The target is a TetR/AcrR family transcriptional regulator from Nocardiaceae.

Target sequence: MTDGREISTRREERKRMTRERLLDASRALFAENGFDQTTIDDIVTAARVSRGTFFNYFENKDAVLAALHRTHMDKLPGIIDDLLARDLTTAERIHSLFDDVVEAAVTLERYFRATTRELDRDLATPAQSAARTERFIVAFGRILEAGIPRGEVRRDYSLRFLSQMVTAVYVTTIRYWRQDTVRDMNVEFERAARFIAEAVAPPETGNPSGPMGGRFGPDGRSGS

Starting minibinder sequence: DLIRKFLKEFPKEMFKALDDFWDEVDDQDDDDDDEDISELYDQLLGDLWDKFQDKLKDLKKGGLISSDDYEKLKRKLERFFLFFFDDDDDD

Every structure and outcome here is a model's prediction, and none comes from an experiment.

Round 1 makes three edits to the binder: D to E at position 23, R to M at position 75 and F to L at position 84. With these present, its hold on the target is predicted to loosen sharply. In the starting design, D23 forms a salt bridge with the target's R48, R75 sits near the like charge of target R86, and F84 lies against target H72, L108 and Y111. The variant cannot be placed reliably, so there are no new contacts to inspect. Leucine may fill the aromatic ring's space poorly, but the three edits cannot be separated. The starting design remains the parent, the best design so far, on which the next edits are made.

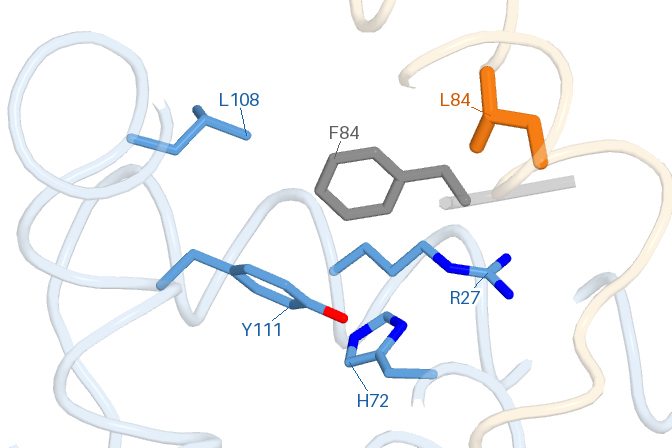
F to L at position 84, with the variant laid onto the parent's pose, the old side chain in gray, the new in orange, and target R27, H72, L108 and Y111 in blue. The close-ups each come from a single predicted structure, whose polar contacts are dashed; the text follows the consensus of the predictions, so the two can differ.

Round 2 tries D to E at position 19 and R to Y at position 79. Between variant and parent, the predicted advantage goes to the parent. On the binder's first helix, D19 pairs with target R48, whereas E19 finds no lasting partner despite having the same charge. On the third helix, Y79 rests against target I79 and D100 but gives up the arginine's salt bridges to target D82 and D100. Either loss could matter, and a new bridge from binder D42 to target R16 apparently does not compensate.

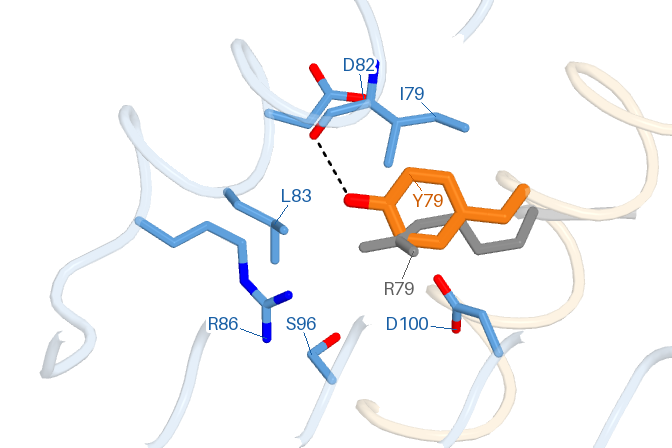
R to Y at position 79, among target residues including I79, D82, R86 and D100.

Round 3 combines D to N at position 19, V to H at position 25 and I to K at position 37. The modeled complex suggests weaker binding than the parent's. Neutral N19 loses the bridge to target R48, and position 25 only grazes target R21 with either side chain. On the second helix, I37 lay against target M17, while K37 brings a positive charge near target R21. A lost ion pair and an added repulsion are both plausible costs.

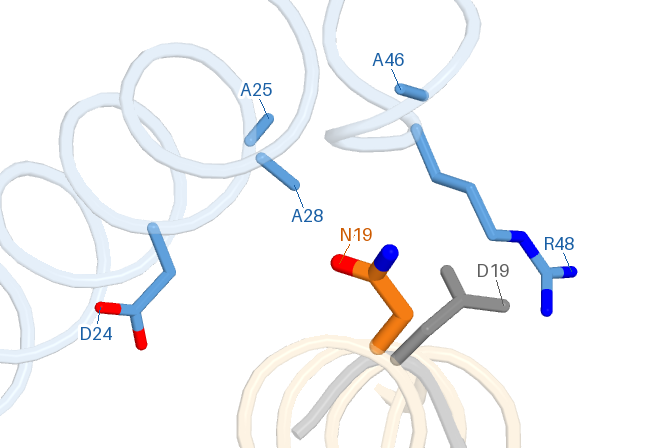
D to N at position 19, with target D24, A25, A28, A46 and R48.

Round 4 brings L to R at position 18 and F to Q at position 83. In silico, affinity falls far below the parent's. Binder L18 had rested on target D24, and binder F83 against target H72, with a backbone hydrogen bond as well. Arginine might look a natural partner for that aspartate, but no dependable placement emerges. Both edits exchange a hydrophobic side chain for a polar one, which may remove packing the interface needs.

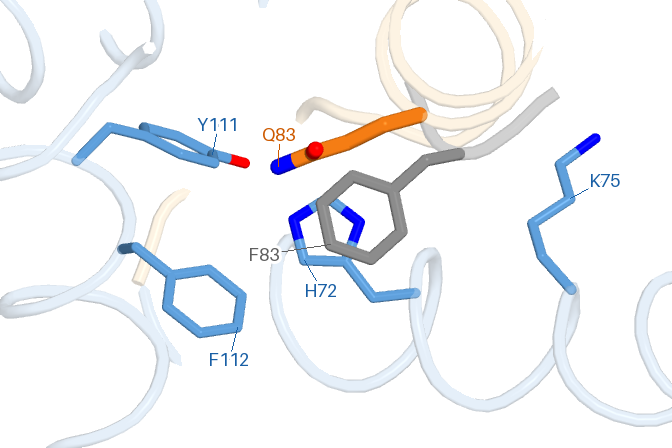
F to Q at position 83, laid onto the parent's pose beside target H72, K75, Y111 and F112.

Round 5 pairs D to E at position 23 with D to P at position 86. With these in place, the binder is predicted to outperform the parent. The longer E23 keeps the salt bridge to target R48 and now also packs against it. In the binder's tail, P86 gives up the aspartate's bridge to target K75 and settles against target E20, while binder D87 takes over the bridge. The gain may come from adding packing while preserving both ion pairs. It also suggests that E23 was not the main trouble in round 1. Both edits carry forward into the new parent.

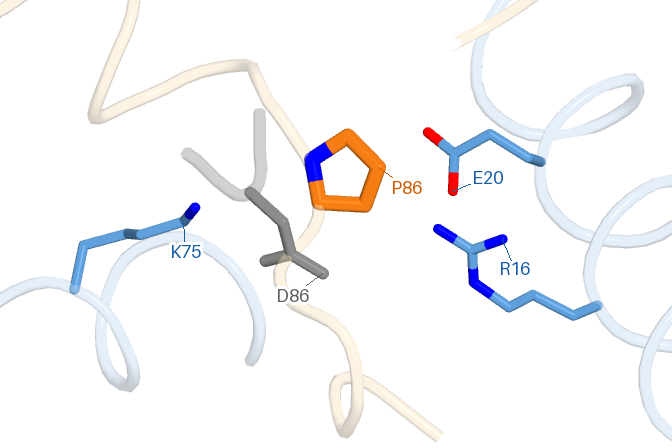
D to P at position 86, with target R16, E20 and K75.

Round 6 introduces L to Y at position 7, F to R at position 85 and D to E at position 87. The variant's computed affinity seems about the same as the parent's. Position 7 still only brushes target E103 and T107. Position 85 keeps its backbone hydrogen bond to target K75, which may explain why so different a side chain is tolerated. E87 retains the bridge to that lysine and adds contact with target D74. The parent stays.

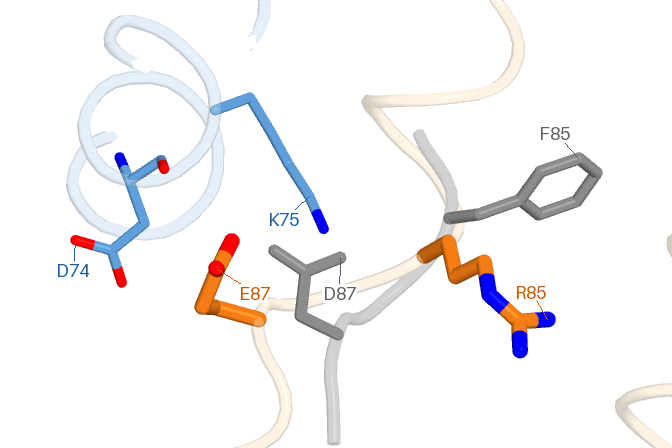
D to E at position 87 and F to R at position 85, beside target D74 and K75.

Round 7 tests V to R at position 25, D to R at position 34 and L to Q at position 82. Provided all three are present, the binder's hold is expected to stay much as it is. R25 gains a backbone hydrogen bond to target R21, but binder D26 loses its bridge to that residue. R34 gives up the aspartate's bridge to target R14, and Q82 only skims target K75, where the leucine had a backbone hydrogen bond. These changes may offset one another, or each may count for little. None is kept.

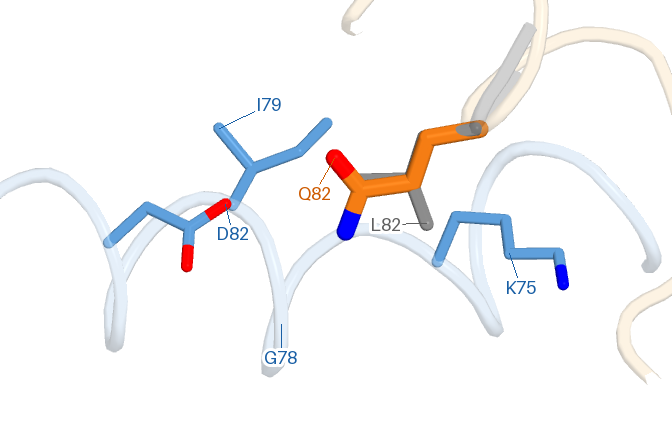
L to Q at position 82, with target K75, G78, I79 and D82.

Round 8 changes Y to H at position 41, R to K at position 75 and F to Y at position 80. In predicted binding, the parent has the advantage. Binder Y41 lies across target M17, E20 and D24, hydrogen bonding to both acids. The smaller histidine keeps the bond to D24 but loses the other, along with the packing on M17. Binder K75 makes only glancing contact. Y80 adds hydrogen bonds to target T107 and the backbone of target E103 and A104, yet binder P11, S38 and P86 each lose packing. The new bonds apparently cannot pay for the losses.

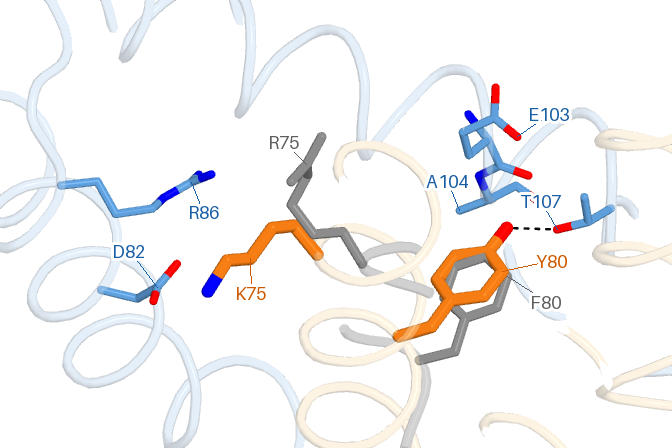
F to Y at position 80 and R to K at position 75, with target D82, R86, E103, A104 and T107.

Round 9 takes R to L at position 79 and D to T at position 88. The modeled complex suggests essentially unchanged binding, and the parent is retained. L79 still touches target D100, shedding both the arginine's salt bridges and its closeness to the positive target R86. Position 88 goes from grazing target R16 to having no consistent contact. The bridges at binder position 79 thus look dispensable, perhaps because the neighboring repulsion cancels much of their worth.

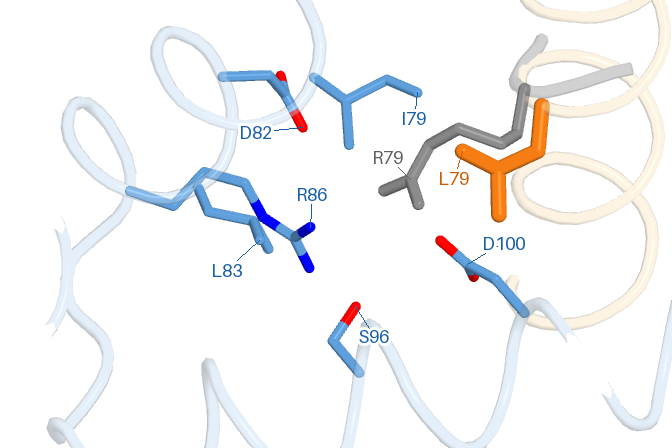
R to L at position 79, among target residues including I79, D82, R86 and D100.

Round 10 combines L to G at position 18, D to H at position 34 and F to K at position 80. Computed affinity declines steeply relative to the parent. The original residues contact target D24, R14 and T107, respectively, and the variant has no trustworthy pose. Since D34 was replaced without net cost in round 7, suspicion falls more on the other two edits. Glycine removes a packing side chain and tends to destabilize a helix, while lysine puts a charge where a ring sat.

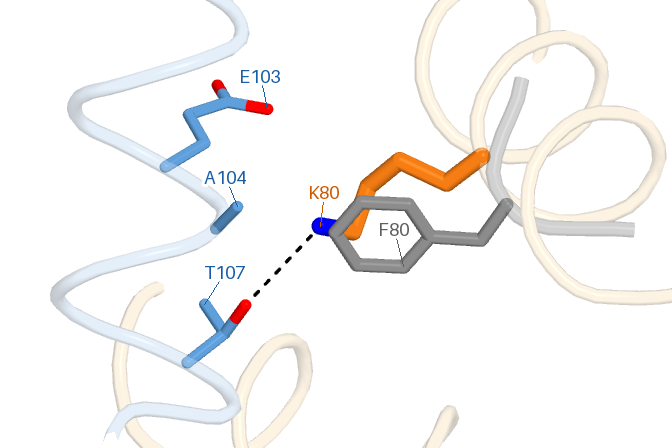
F to K at position 80, with target E103, A104 and T107.

Round 11 tries Y to F at position 41 and F to H at position 85. With these in place, the binder is predicted to underperform the parent by a wide margin. F41 still reaches target M17, but without the hydroxyl it cannot hydrogen bond to target E20 or D24. Binder L18 and I37 lose their packing too, and H85 loses the backbone bond to target K75. The missing hydroxyl is an attractive explanation, though the histidine may contribute.

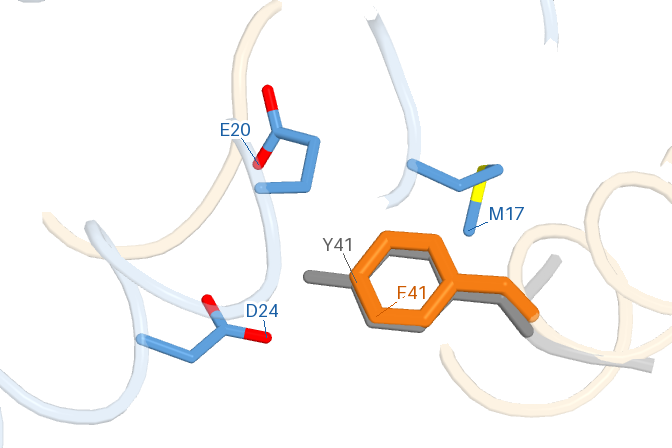
Y to F at position 41, with target M17, E20 and D24.

Round 12 makes the edits E to K at position 35 and Y to T at position 41. The variant's modeled affinity appears far lower than the parent's, and its position on the target is uncertain. Threonine has a hydroxyl but is probably too short to span target M17, E20 and D24 as tyrosine does. Binder E35 only brushed target T9, R10 and E13, although reversing its charge could also matter.

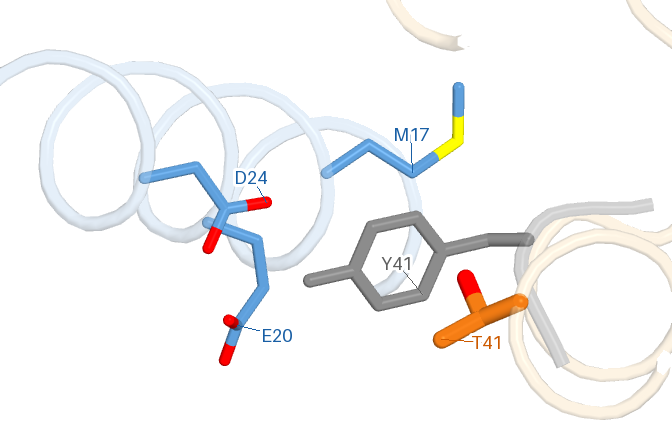
Y to T at position 41, with target M17, E20 and D24.

Round 13 brings D to G at position 34, R to F at position 79 and F to M at position 80. Given these edits, the binder's hold is predicted to tighten. F79 trades the arginine's salt bridges and nearby repulsion for broader packing, reaching target V101 and A104 as well as I79 and D100. Flexible M80 lies along target E103, A104 and T107, where phenylalanine engaged only T107. G34 loses the bridge to target R14, but binder D33 now pairs with target R10. Binder F84 also lets go of target L108 and Y111. A better nonpolar fit along the third helix is a reasonable reading, though no edit is isolated. All three pass into the new parent.

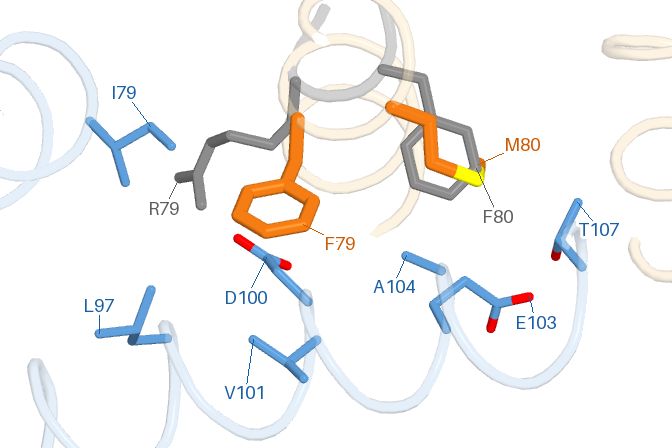
R to F at position 79 and F to M at position 80, with target residues including I79, D100, V101, A104 and T107.

Round 14 pairs Y to I at position 41 with F to Q at position 83. Set against the parent, the variant is at a large predicted disadvantage. Isoleucine cannot supply the tyrosine's hydrogen bond to target D24. Binder F83 by now nestles among target H72, A104, L108 and Y111, a largely nonpolar site that glutamine probably suits poorly. With no reliable placement for the variant, either edit could be responsible.

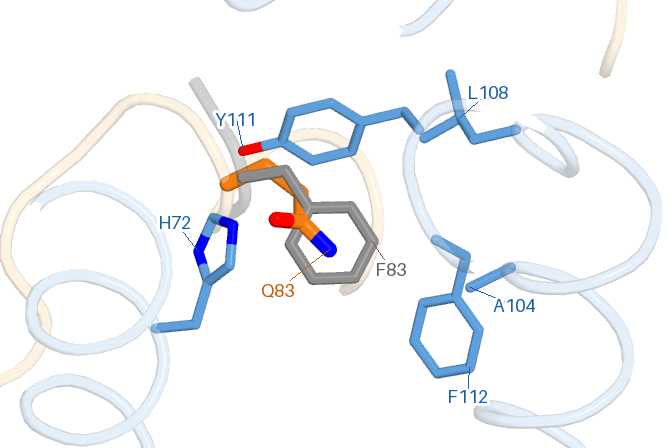
F to Q at position 83, laid onto the parent's pose beside target H72, A104, L108, Y111 and F112.

Round 15 tests F to I at position 15, G to A at position 34 and I to Y at position 37. The modeled complex points to looser binding than the parent's. Binder F15 covers target R27, A28, A31 and L108, of which isoleucine keeps only A28. A34 remains marginal, and the bulkier Y37 scarcely meets target M17, on which I37 rested. Salt bridges form and break elsewhere, but the lost packing seems the likelier cost.

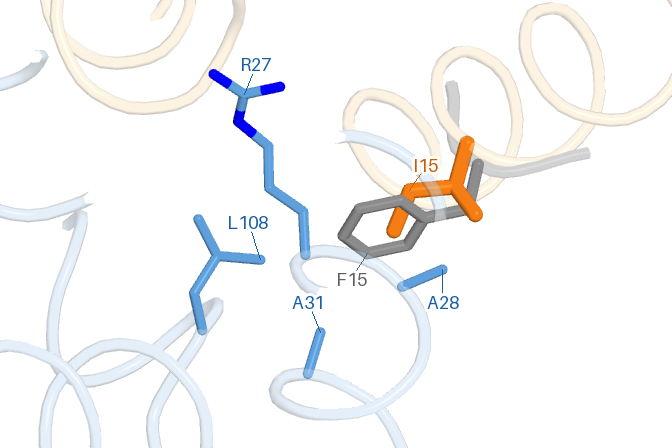
F to I at position 15, with target R27, A28, A31 and L108.

Round 16 changes F to W at position 15, E to M at position 23 and D to E at position 33. In silico, affinity declines relative to the parent. W15 keeps target R27, A28 and A31 but misses L108, so the larger ring buys no extra reach. M23 touches target R48 without a charge to pair with it, and E33 loses the bridge to target R10. Any of these losses could contribute.

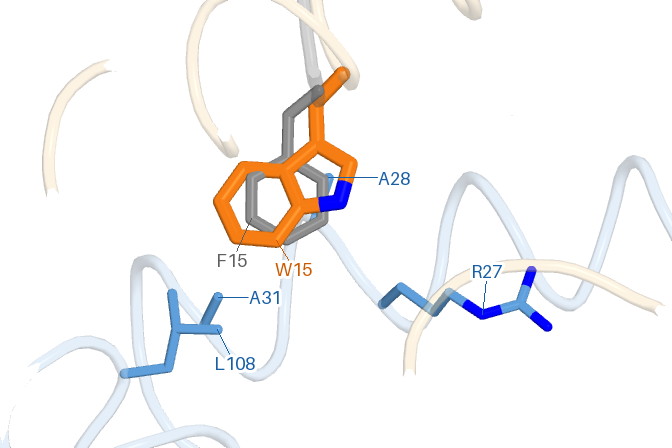
F to W at position 15, with target R27, A28, A31 and L108.

The best design overall comes from round 13 and is predicted to bind far better than the start. It carries D to E at position 23, D to G at position 34, R to F at position 79, F to M at position 80 and D to P at position 86.

Final sequence: DLIRKFLKEFPKEMFKALDDFWEEVDDQDDDDDGEDISELYDQLLGDLWDKFQDKLKDLKKGGLISSDDYEKLKRKLEFMFLFFFPDDDDD

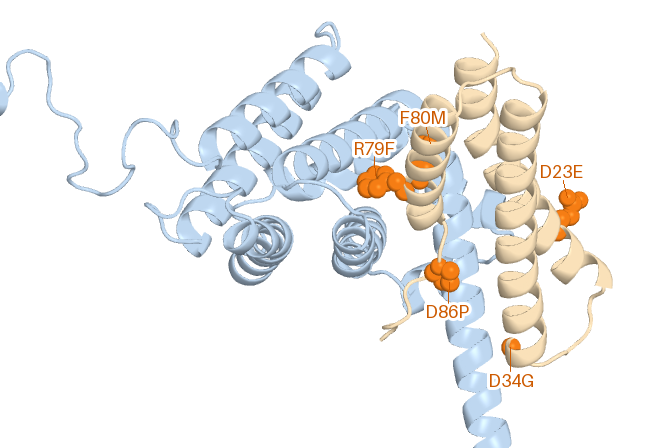
The whole final complex, with the target in pale blue, the binder in pale orange and the side chains that differ from the start as orange spheres.

Because the edits came in groups, the preferences at single positions are inferences. The predictions most consistently favor tyrosine at binder position 41, with a ring for target M17 and a hydroxyl for target D24, since every variant replacing it fares worse. They also favor hydrophobic side chains on all three binder helices: F15 over target A28, A31 and L108, L18 against target D24, I37 on target M17, F79 and M80 around target A104, and F83 among target H72, L108 and Y111. Binder P11 and W22 sit in the interface too, but are untested.

Around that packing, the predictions favor acids facing the target's arginines, with binder D19 and E23 at target R48 and binder D33 at target R10, along with proline at binder position 86. Binder positions 7, 34, 82, 87 and 88 appear more forgiving. The things to avoid seem to be polar side chains or glycine at the main packing positions, reshaping the ring at position 15, placing lysine at position 37 near target R21, and assuming that aspartate and glutamate are interchangeable.